Q: The target is the CRISPR-associated exonuclease Cas4, from the Terrabacteria group: MALRVSDLKQFVYCPRVVYFSYVLPVEKTPTYKMQVGREEHAALEVLESKRTLRRYGLERGERRFRVRLSSERYGLTGVLDLLIVTGRDYYPVEFKNAPGGPALHHRYQLAAYCLLVEESFRAPVRTGFLYVVPRKQVVPVPMTPSIRERVHILLARIRTMVAAEAMPPGARDRRRCRDCEYRNYCGDWT

The starting nanobody, numbered sequentially, is: QVQLQESGGGLVQAGGSLRLSCAASGRISFSGITGWYRQAPGKERELVATIYDDDTEMYADSVRGRFTIARDNAKNTVYLQMNSLNPEDTAVYYCNAANVRLYGGRIIYYWGQGTQVTVSS

Predicted starting complex, target first:
């Protein structure tokens, strides 16, 4: 079963979002937050193309935006925001367009992109970066054995949920339910 | 060659209870993702319950509230407590374990041979 890299992020945020995407598809309307994020993301690509790489701790390299990645091995596809190539090294970058600090779901999404880059370019990825747009801050995400292992576990959890057609527990942080597109279908929102 | 062994199946009357056990030997660990599946005659194998590496539990809708999965890592054993059994629970029950190999990052799946549960009306 083929999954999108964004499904892994959504699953870490709230497993039921992925449930309602694959098991019990329902109508939804994009939120204002999603629409604003897309517009700011495009503008950021223009600005990023004009800046130095020093914010990533890199001297030279090529920027590639919106890099399409897929893997039959992982059963996973996605579009990476930015890939920085310096010599034989590859640095995946994802833009985070929210005011808070980086959260686990953003880190795991980036880690999944790092695995796809390793497969596509047959080269190790030591570190990816989260660019936190409101803070103009680059946060490194090292590709440790632990984070690699966690990505595989999360993909297996998603596949088990979808194959079983079983509703998972909701988000552990109930604040995530306030703007949820699925709250009318989810029994846990009160 | 069998590395997972189910036990505790049998014949029980409707409304009764059974407790299934699954013991792992050797290199298999229940510290990752583990669960119980069942297959009734003429039906596909289906998930009954699973417990993840962070102890999050998930149950099929048909067994929620009646069945409980539990794990004892010290004994390398996973259990399925089945209460309020009905004839529709009749099936062969299989345990499984999914382990991640550290330097391969690969999920390895192990299955038991199954134990029969029969619920009479």
């Amino acid at each position: 079963m083929a999954l999108r890299v964004s499904d892994l992020k959504q699953f870490v945020y709230c497993p039921r979002v992925v449930y309602f995407s694959y098991v019990l598809p329902v109508e939804k309307t994009p939120t204002y937050k999603m629409q604003v994020g897309r517009e700011e993301h495009a503008a950021l690509e223009v600005l990023e193309s004009k800046r130095t790489l020093r914010r990533y701790g890199l001297e030279r390299g090529e920027r590639r935006f919106r890099v399409r990645l897929s893997s039959e091995r992982y059963g996973l596809t996605g579009v990476l925001d930015l890939l920085i190539v310096t010599g034989r090294d590859y640095y995946p970058v994802e833009f985070k367009n929210a005011p808070g600090g980086p959260a686990l779901h953003h880190r795991y999404q980036l880690a999944a992109y790092c695995l796809l880059v390793e497969e596509s370019f047959r080269a190790p990825v030591r570190t990816g970066f989260l660019y936190v747009v409101p803070r103009k801050q680059v946060v490194p995400v090292p590709m440790t054995p632990s984070i690699r292992e966690r990505v595989h576990i999360l993909l297996a959890r998603i596949r088990t949920m979808v194959a079983a057609e079983a509703m998972p527990p909701g988000a552990r942080d109930r604040r995530r339910c306030r703007d949820c597109e699925y709250r009318n279908y989810c029994g846990d929102w009160t | 060659q069998v590395q997972l062994q189910e036990s505790g199946g049998g014949l029980v009357q409707a409304g009764g209870s059974l407790r299934l056990s699954c013991a792992a030997s050797g290199r298999i660990s229940f510290s990752g993702i583990t669960g119980w599946y069942r297959q009734a005659p003429g039906k596909e194998r289906e998930l009954v319950a699973t417990i993840y590496d962070d102890d999050t539990e998930m149950y099929a809708d048909s067994v929620r509230g009646r069945f409980t999965i539990a794990r004892d890592n010290a004994k390398n054993t996973v259990y399925l407590q089945m209460n309020s059994l009905n004839p529709e629970d009749t099936a062969v029950y299989y345990c499984n374990a999914a382990n991640v190999r550290l330097y391969g990052g690969r999920i390895i799946y192990y299955w038991g041979q199954g134990t029969q549960v029969t619920v009479s009306s």

A: Every structure and every shift in binding here is computed, not measured.

Q: Weaker or stronger: the binder with M58→L in CDR2?

A: Stronger, by prediction, so it becomes the incumbent. Methionine lies against the target's T160, M161 and A166; leucine keeps M161 and trades the others for P168. The binder's L47 also gains target T160 and A163, and its Y52 reaches F11. A branched hydrophobic side chain may seat better on this largely nonpolar patch.

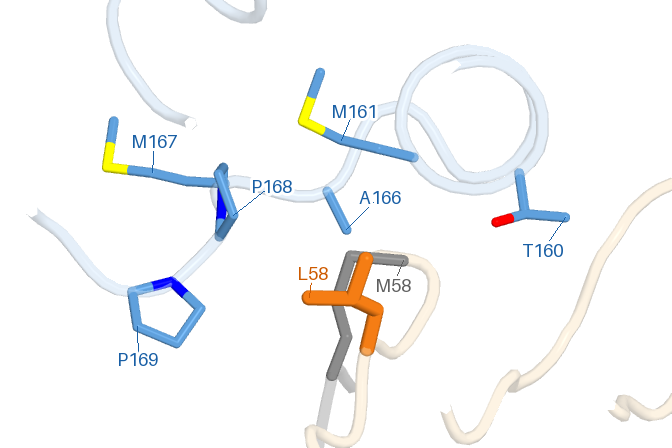
M58→L near target T160, M161 and A166–P169, with the old side chain gray, the new orange and the target blue. Each close-up shows one of several predicted models, with close polar atoms joined by dashes; some don't hold up in repeat predictions, and the text doesn't count them.

Q: Does I107→Y in CDR3 give the target a stronger partner than the incumbent?

A: No, a weaker one is predicted. Isoleucine touches target H152 and I153, whereas tyrosine touches H152 and A156. The binder's V100 also loses I153, and Y52 loses F11. The ring may be too bulky to sit closely against this helix.

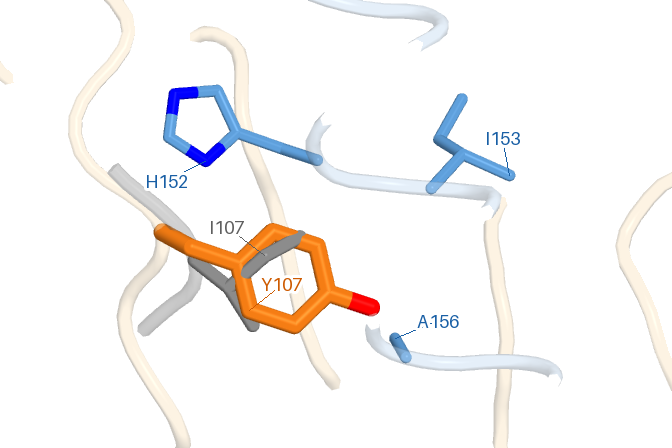
I107→Y beside target H152, I153 and A156.

Q: Do L102→R and G105→W, both in CDR3, leave binding intact?

A: Yes, they improve predicted binding, and both are kept. Leucine only grazes target E149, while arginine forms a salt bridge with it and rests against P145. Tryptophan retains glycine's backbone hydrogen bond to H152, adds one to R73, and covers P145, R148 and E149. Charge pairing and added buried surface could each help, but their shares cannot be separated.

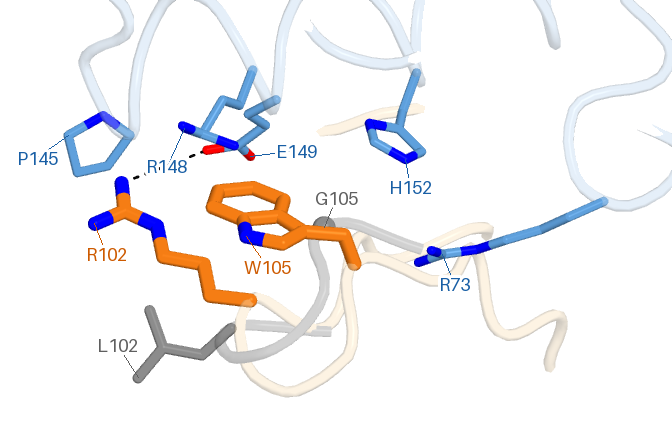
L102→R and G105→W with target R73, P145, R148, E149 and H152.

Q: Is binding preserved with Y52→D and E57→I in CDR2?

A: No, it is predicted to fall. Tyrosine leans on target R157; aspartate adds a salt bridge there and touches I153. Isoleucine loses glutamate's faint contact with P169. The binder also sits differently, so an attractive new charge pair does not guarantee a better interface.

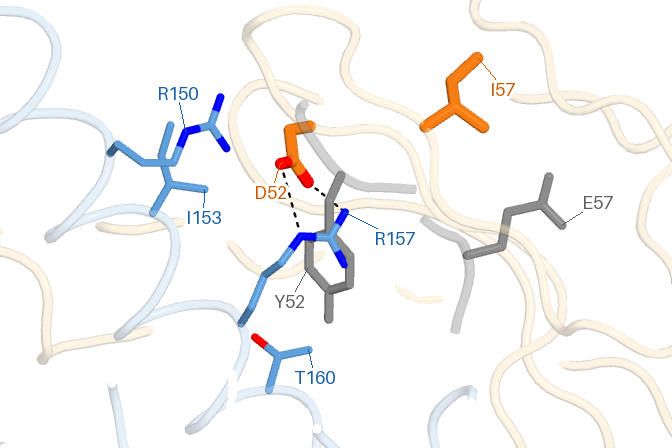
Y52→D and E57→I with target R150, I153, R157 and T160.

Q: Where does the mutant with W105→Y and I107→Q land relative to the incumbent?

A: Far below it in the predictions, with no reliable placement on the target. Tryptophan covers target P145, R148 and E149, and isoleucine brushes H152 and A156. A smaller ring and a polar amide may give up too much nonpolar surface, though either could be responsible.

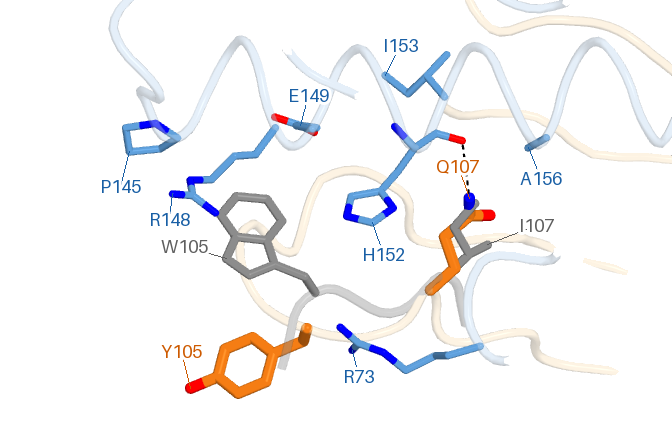
W105→Y and I107→Q with target R73, P145, R148, E149, H152, I153 and A156.

Q: Weaker or stronger: the binder with Y52→T and L58→V?

A: Much weaker, as modelled, and its position is uncertain. In the incumbent, Y52 meets target R157 and L58 spans T160, M161, A166 and P168. Valine may be too short for that patch, but threonine's effect is not separated from it.

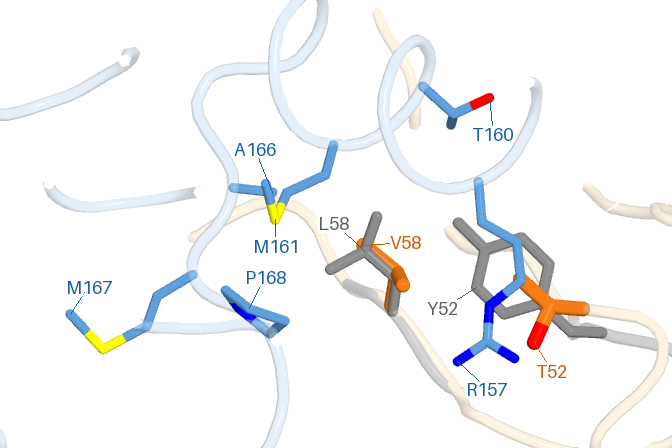
Y52→T and L58→V, laid onto the earlier pose, near target R157, T160, M161 and A166–P168.

Q: Does E57→P make a stronger partner for the target?

A: No, the prediction is about equivalent, so the incumbent stays. Both residues merely skim target P169. The binder's I33 and D53 gain contacts with R157 while L58 loses T160, which may roughly balance.

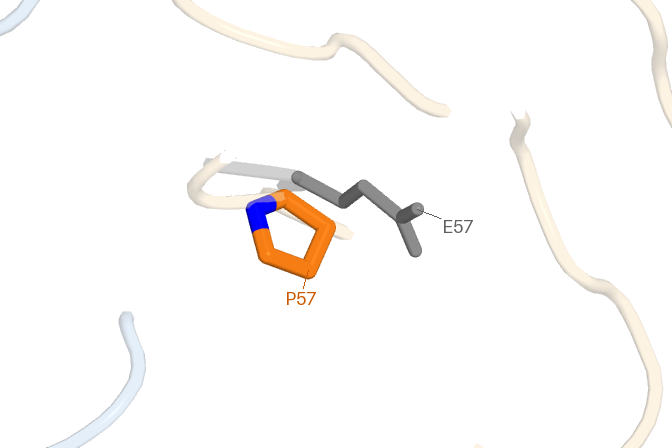
E57→P, with no target residue close enough to draw.

Q: Does D53→P in CDR2 leave binding intact?

A: No, it severely impairs predicted binding. Aspartate forms a salt bridge with target R150 and touches I153. Proline makes no lasting contact, and the binder shifts. Losing the charge probably matters, and proline may also distort the loop.

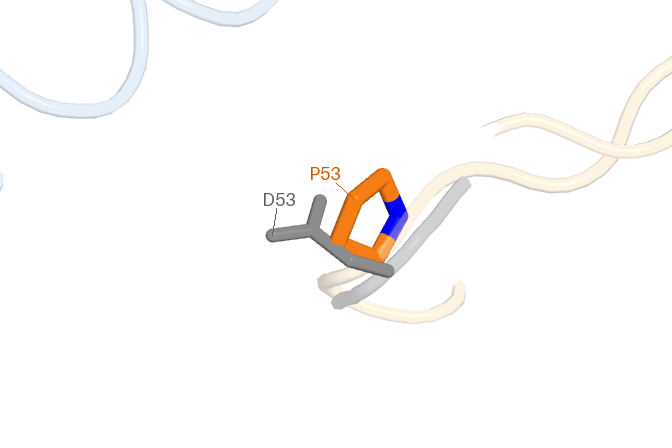
D53→P, with the old binder laid onto the new pose and no target residue close enough to draw.

Q: Is binding preserved with Y52→S and, in CDR3, Y103→R?

A: Preserved and improved, by prediction, so this mutant takes over. Serine keeps tyrosine's contact with target R157 and adds a hydrogen bond. The binder's D53 gains a salt bridge to R157, and I33 gains A156 and R157, although L47 and L58 lose T160. Neither residue at 103 steadily touches the target. The contacts point toward serine, but it is not tested alone, and small size is no guarantee, given the mutants containing aspartate or threonine there.

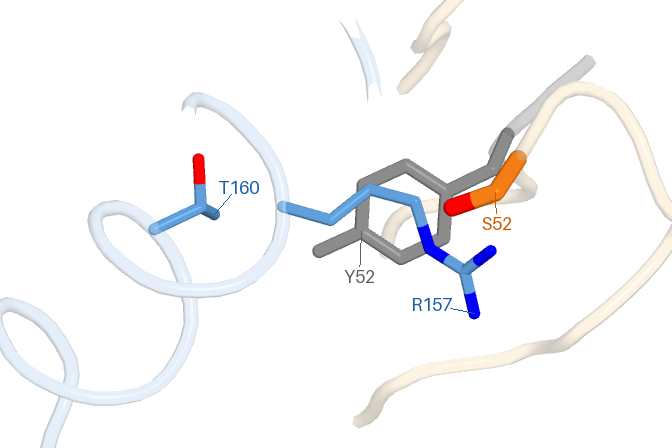
Y52→S beside target R157 and T160.

Q: Where does the mutant with D53→Y and W105→R land?

A: Far below the incumbent in predicted binding. The salt bridge from D53 to target R157 and tryptophan's helix contacts disappear as the binder relocates. Tyrosine now meets the target's R54 and R55, while arginine lies against T86 and the like-charged R60. Removing an acid and adding a base probably suits the arginine-rich original site poorly.

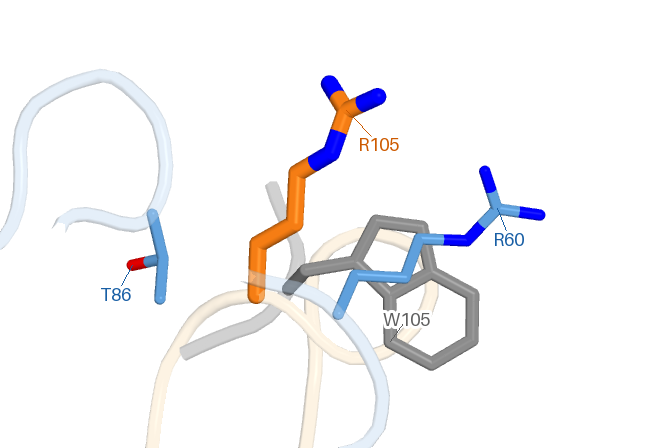
W105→R near target R60 and T86, with the old binder laid onto the new pose.

Q: Weaker or stronger: the binder with V100→I and G104→Y in CDR3?

A: Neither, by prediction, and they are not kept. Isoleucine retains valine's contacts with target E149 and I153 but loses H152. Tyrosine only repeats glycine's backbone hydrogen bond to R73. Elsewhere, the binder's D54 gains a salt bridge to R150 and L47 regains T160, while I107 loses H152 and A156.

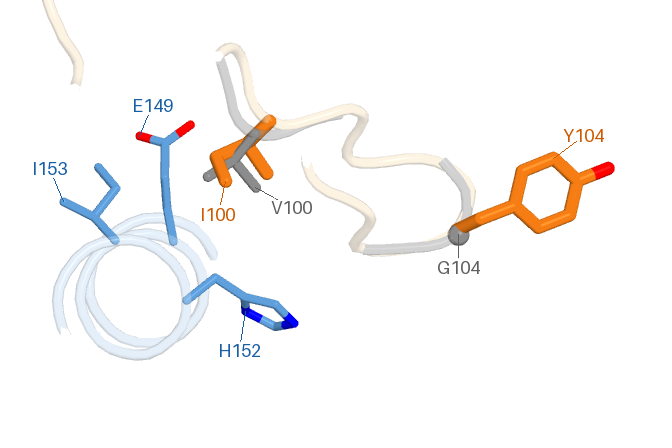
V100→I and G104→Y with target E149, H152 and I153.

Q: Do D53→T and L58→F give the target a stronger partner?

A: No, a far weaker one is predicted, with no dependable binding position. Threonine cannot reproduce aspartate's salt bridge to target R157, and phenylalanine may crowd the space leucine fills at M161, A166 and P168. Either could account for the drop.

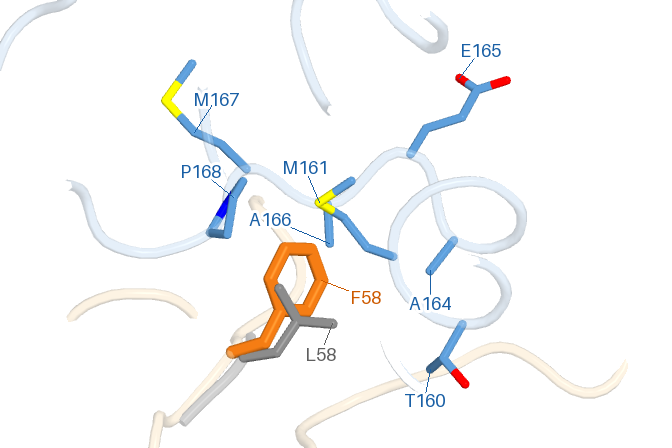
L58→F, laid onto the earlier pose, near target T160, M161 and A164–P168.

Q: Do E57→P and V100→I together leave binding intact?

A: No, modelled binding suffers badly and the binder sits differently. Proline loses glutamate's slight touch on target P169, and isoleucine meets A156 instead of valine's E149, H152 and I153. Each change appears earlier in a neutral mutant, so its effect seems to depend on the surrounding sequence.

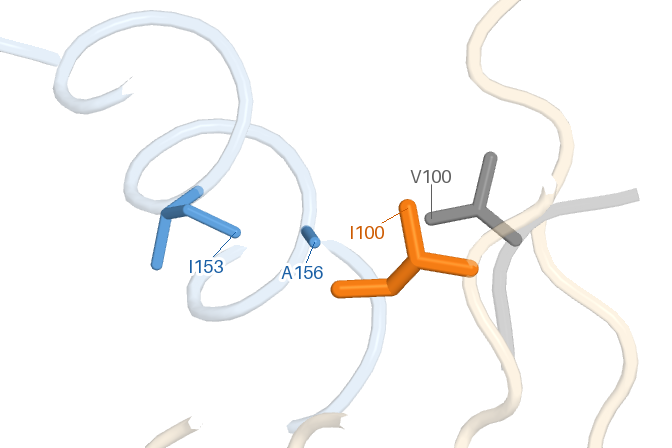
V100→I near target I153 and A156, with the old binder laid onto the new pose.

Q: Is binding preserved with Y59→N in CDR2?

A: Yes, essentially preserved in the prediction, though the change is not adopted. Tyrosine grazes target A166, and asparagine grazes P169 in an altered pose. This side chain appears to contribute little.

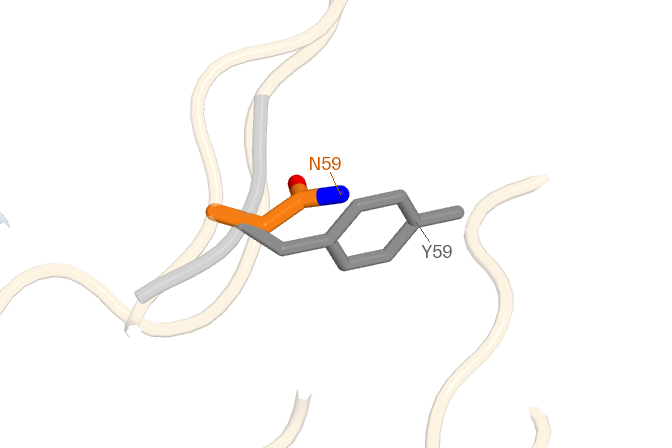
Y59→N, with the old binder laid onto the new pose and no target residue close enough to draw.

Q: Where does the mutant with E57→P and, in CDR3, A98→Y land?

A: Far below the incumbent, as computed, with no trustworthy placement. E57 and A98 only lightly touch target P169 and I153, respectively. Tyrosine might not fit in alanine's space, but proline could equally be the cause.

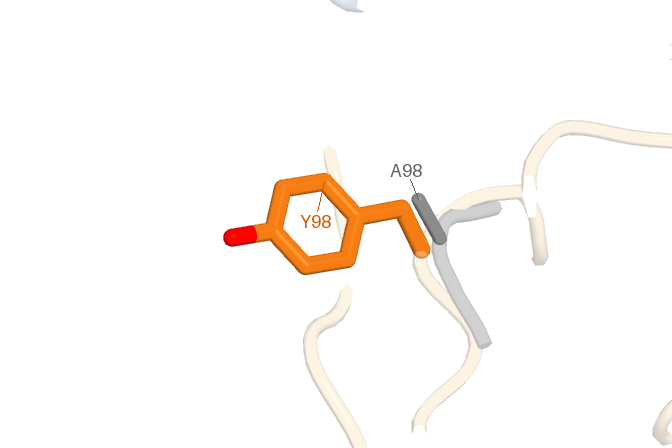
A98→Y, laid onto the earlier pose, with no target residue close enough to draw.

Q: Weaker or stronger: the binder with E57→P and, in CDR1, I28→L?

A: Much weaker, by prediction. Neither residue at 28 holds a target contact, and proline skims P169 as glutamate does. The losses lie nearby in CDR2: S52 drops its hydrogen bond to target R157, and D53 lets go of both R157 and I153.

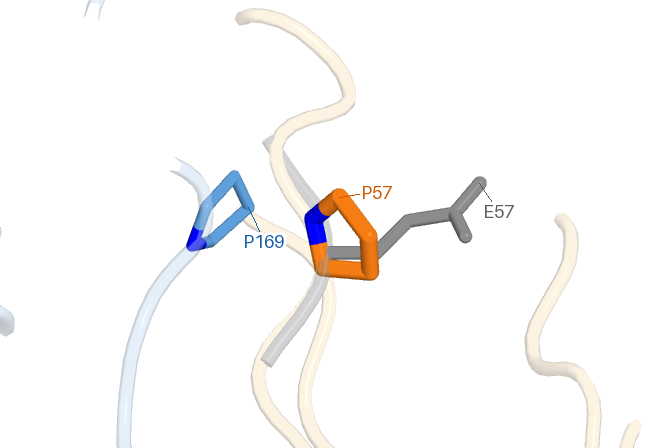
E57→P beside target P169.

Q: Does E57→P alone give the target a stronger partner than the present incumbent?

A: No, a far weaker one is predicted. The faint contact with target P169 persists, and the binder's D53 loses I153, which hardly explains so large a drop. Proline is tolerated before Y52→S and Y103→R but not afterward, perhaps because the revised binder needs a backbone shape that proline restricts. It could therefore explain the poor pairs containing it.

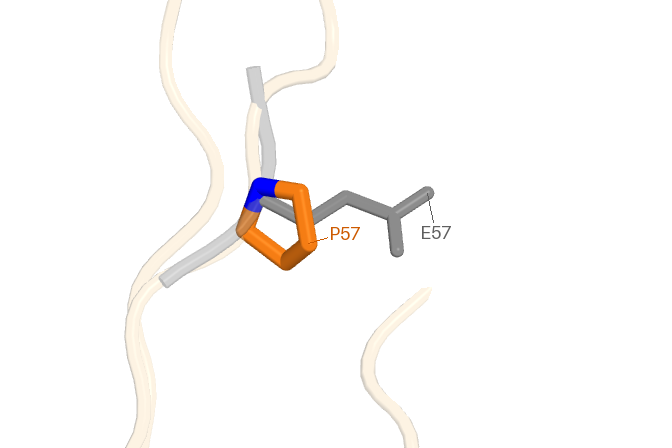
E57→P, with no target residue close enough to draw.

Q: Which design comes out best, and what does this target want?

A: The best carries Y52→S, M58→L, L102→R, Y103→R and G105→W. It has a confidently modelled interface and far better predicted binding than the start: QVQLQESGGGLVQAGGSLRLSCAASGRISFSGITGWYRQAPGKERELVATISDDDTELYADSVRGRFTIARDNAKNTVYLQMNSLNPEDTAVYYCNAANVRRRGWRIIYYWGQGTQVTVSS

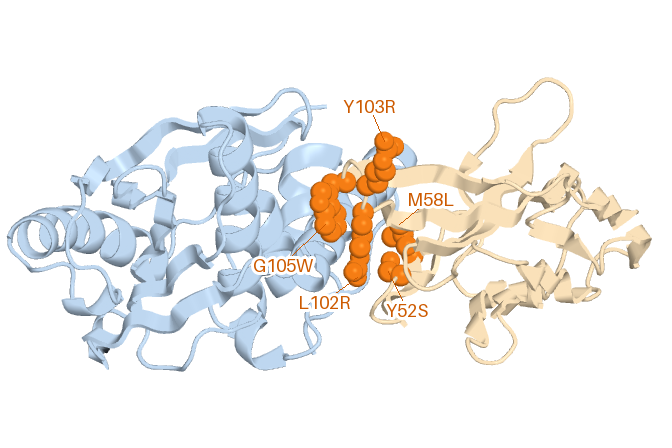
The final complex, with the target pale blue, the binder pale orange and side chains differing from the start as orange spheres.

The predictions favor acidic and small polar CDR2 residues around the target's R157: D53 and D54 form salt bridges with it, and S52 and T56 form hydrogen bonds. D54 and T56 also hydrogen-bond to R172. Alongside, they favor leucine at 58, fitted against target M161, A166 and P168.

In CDR3, they favor the pairing of a positive charge at 102, opposite target E149, with a broad tryptophan at 105 across P145, R148, E149 and H152. Modest aliphatic side chains at binder positions 33, 100 and 107 cover the helix from E149 to R157.

They disfavor tyrosine at 107 and, in this final sequence, proline at 57. Every mutant replacing D53, W105 or L58 also fares far worse in prediction, although only D53 is replaced on its own.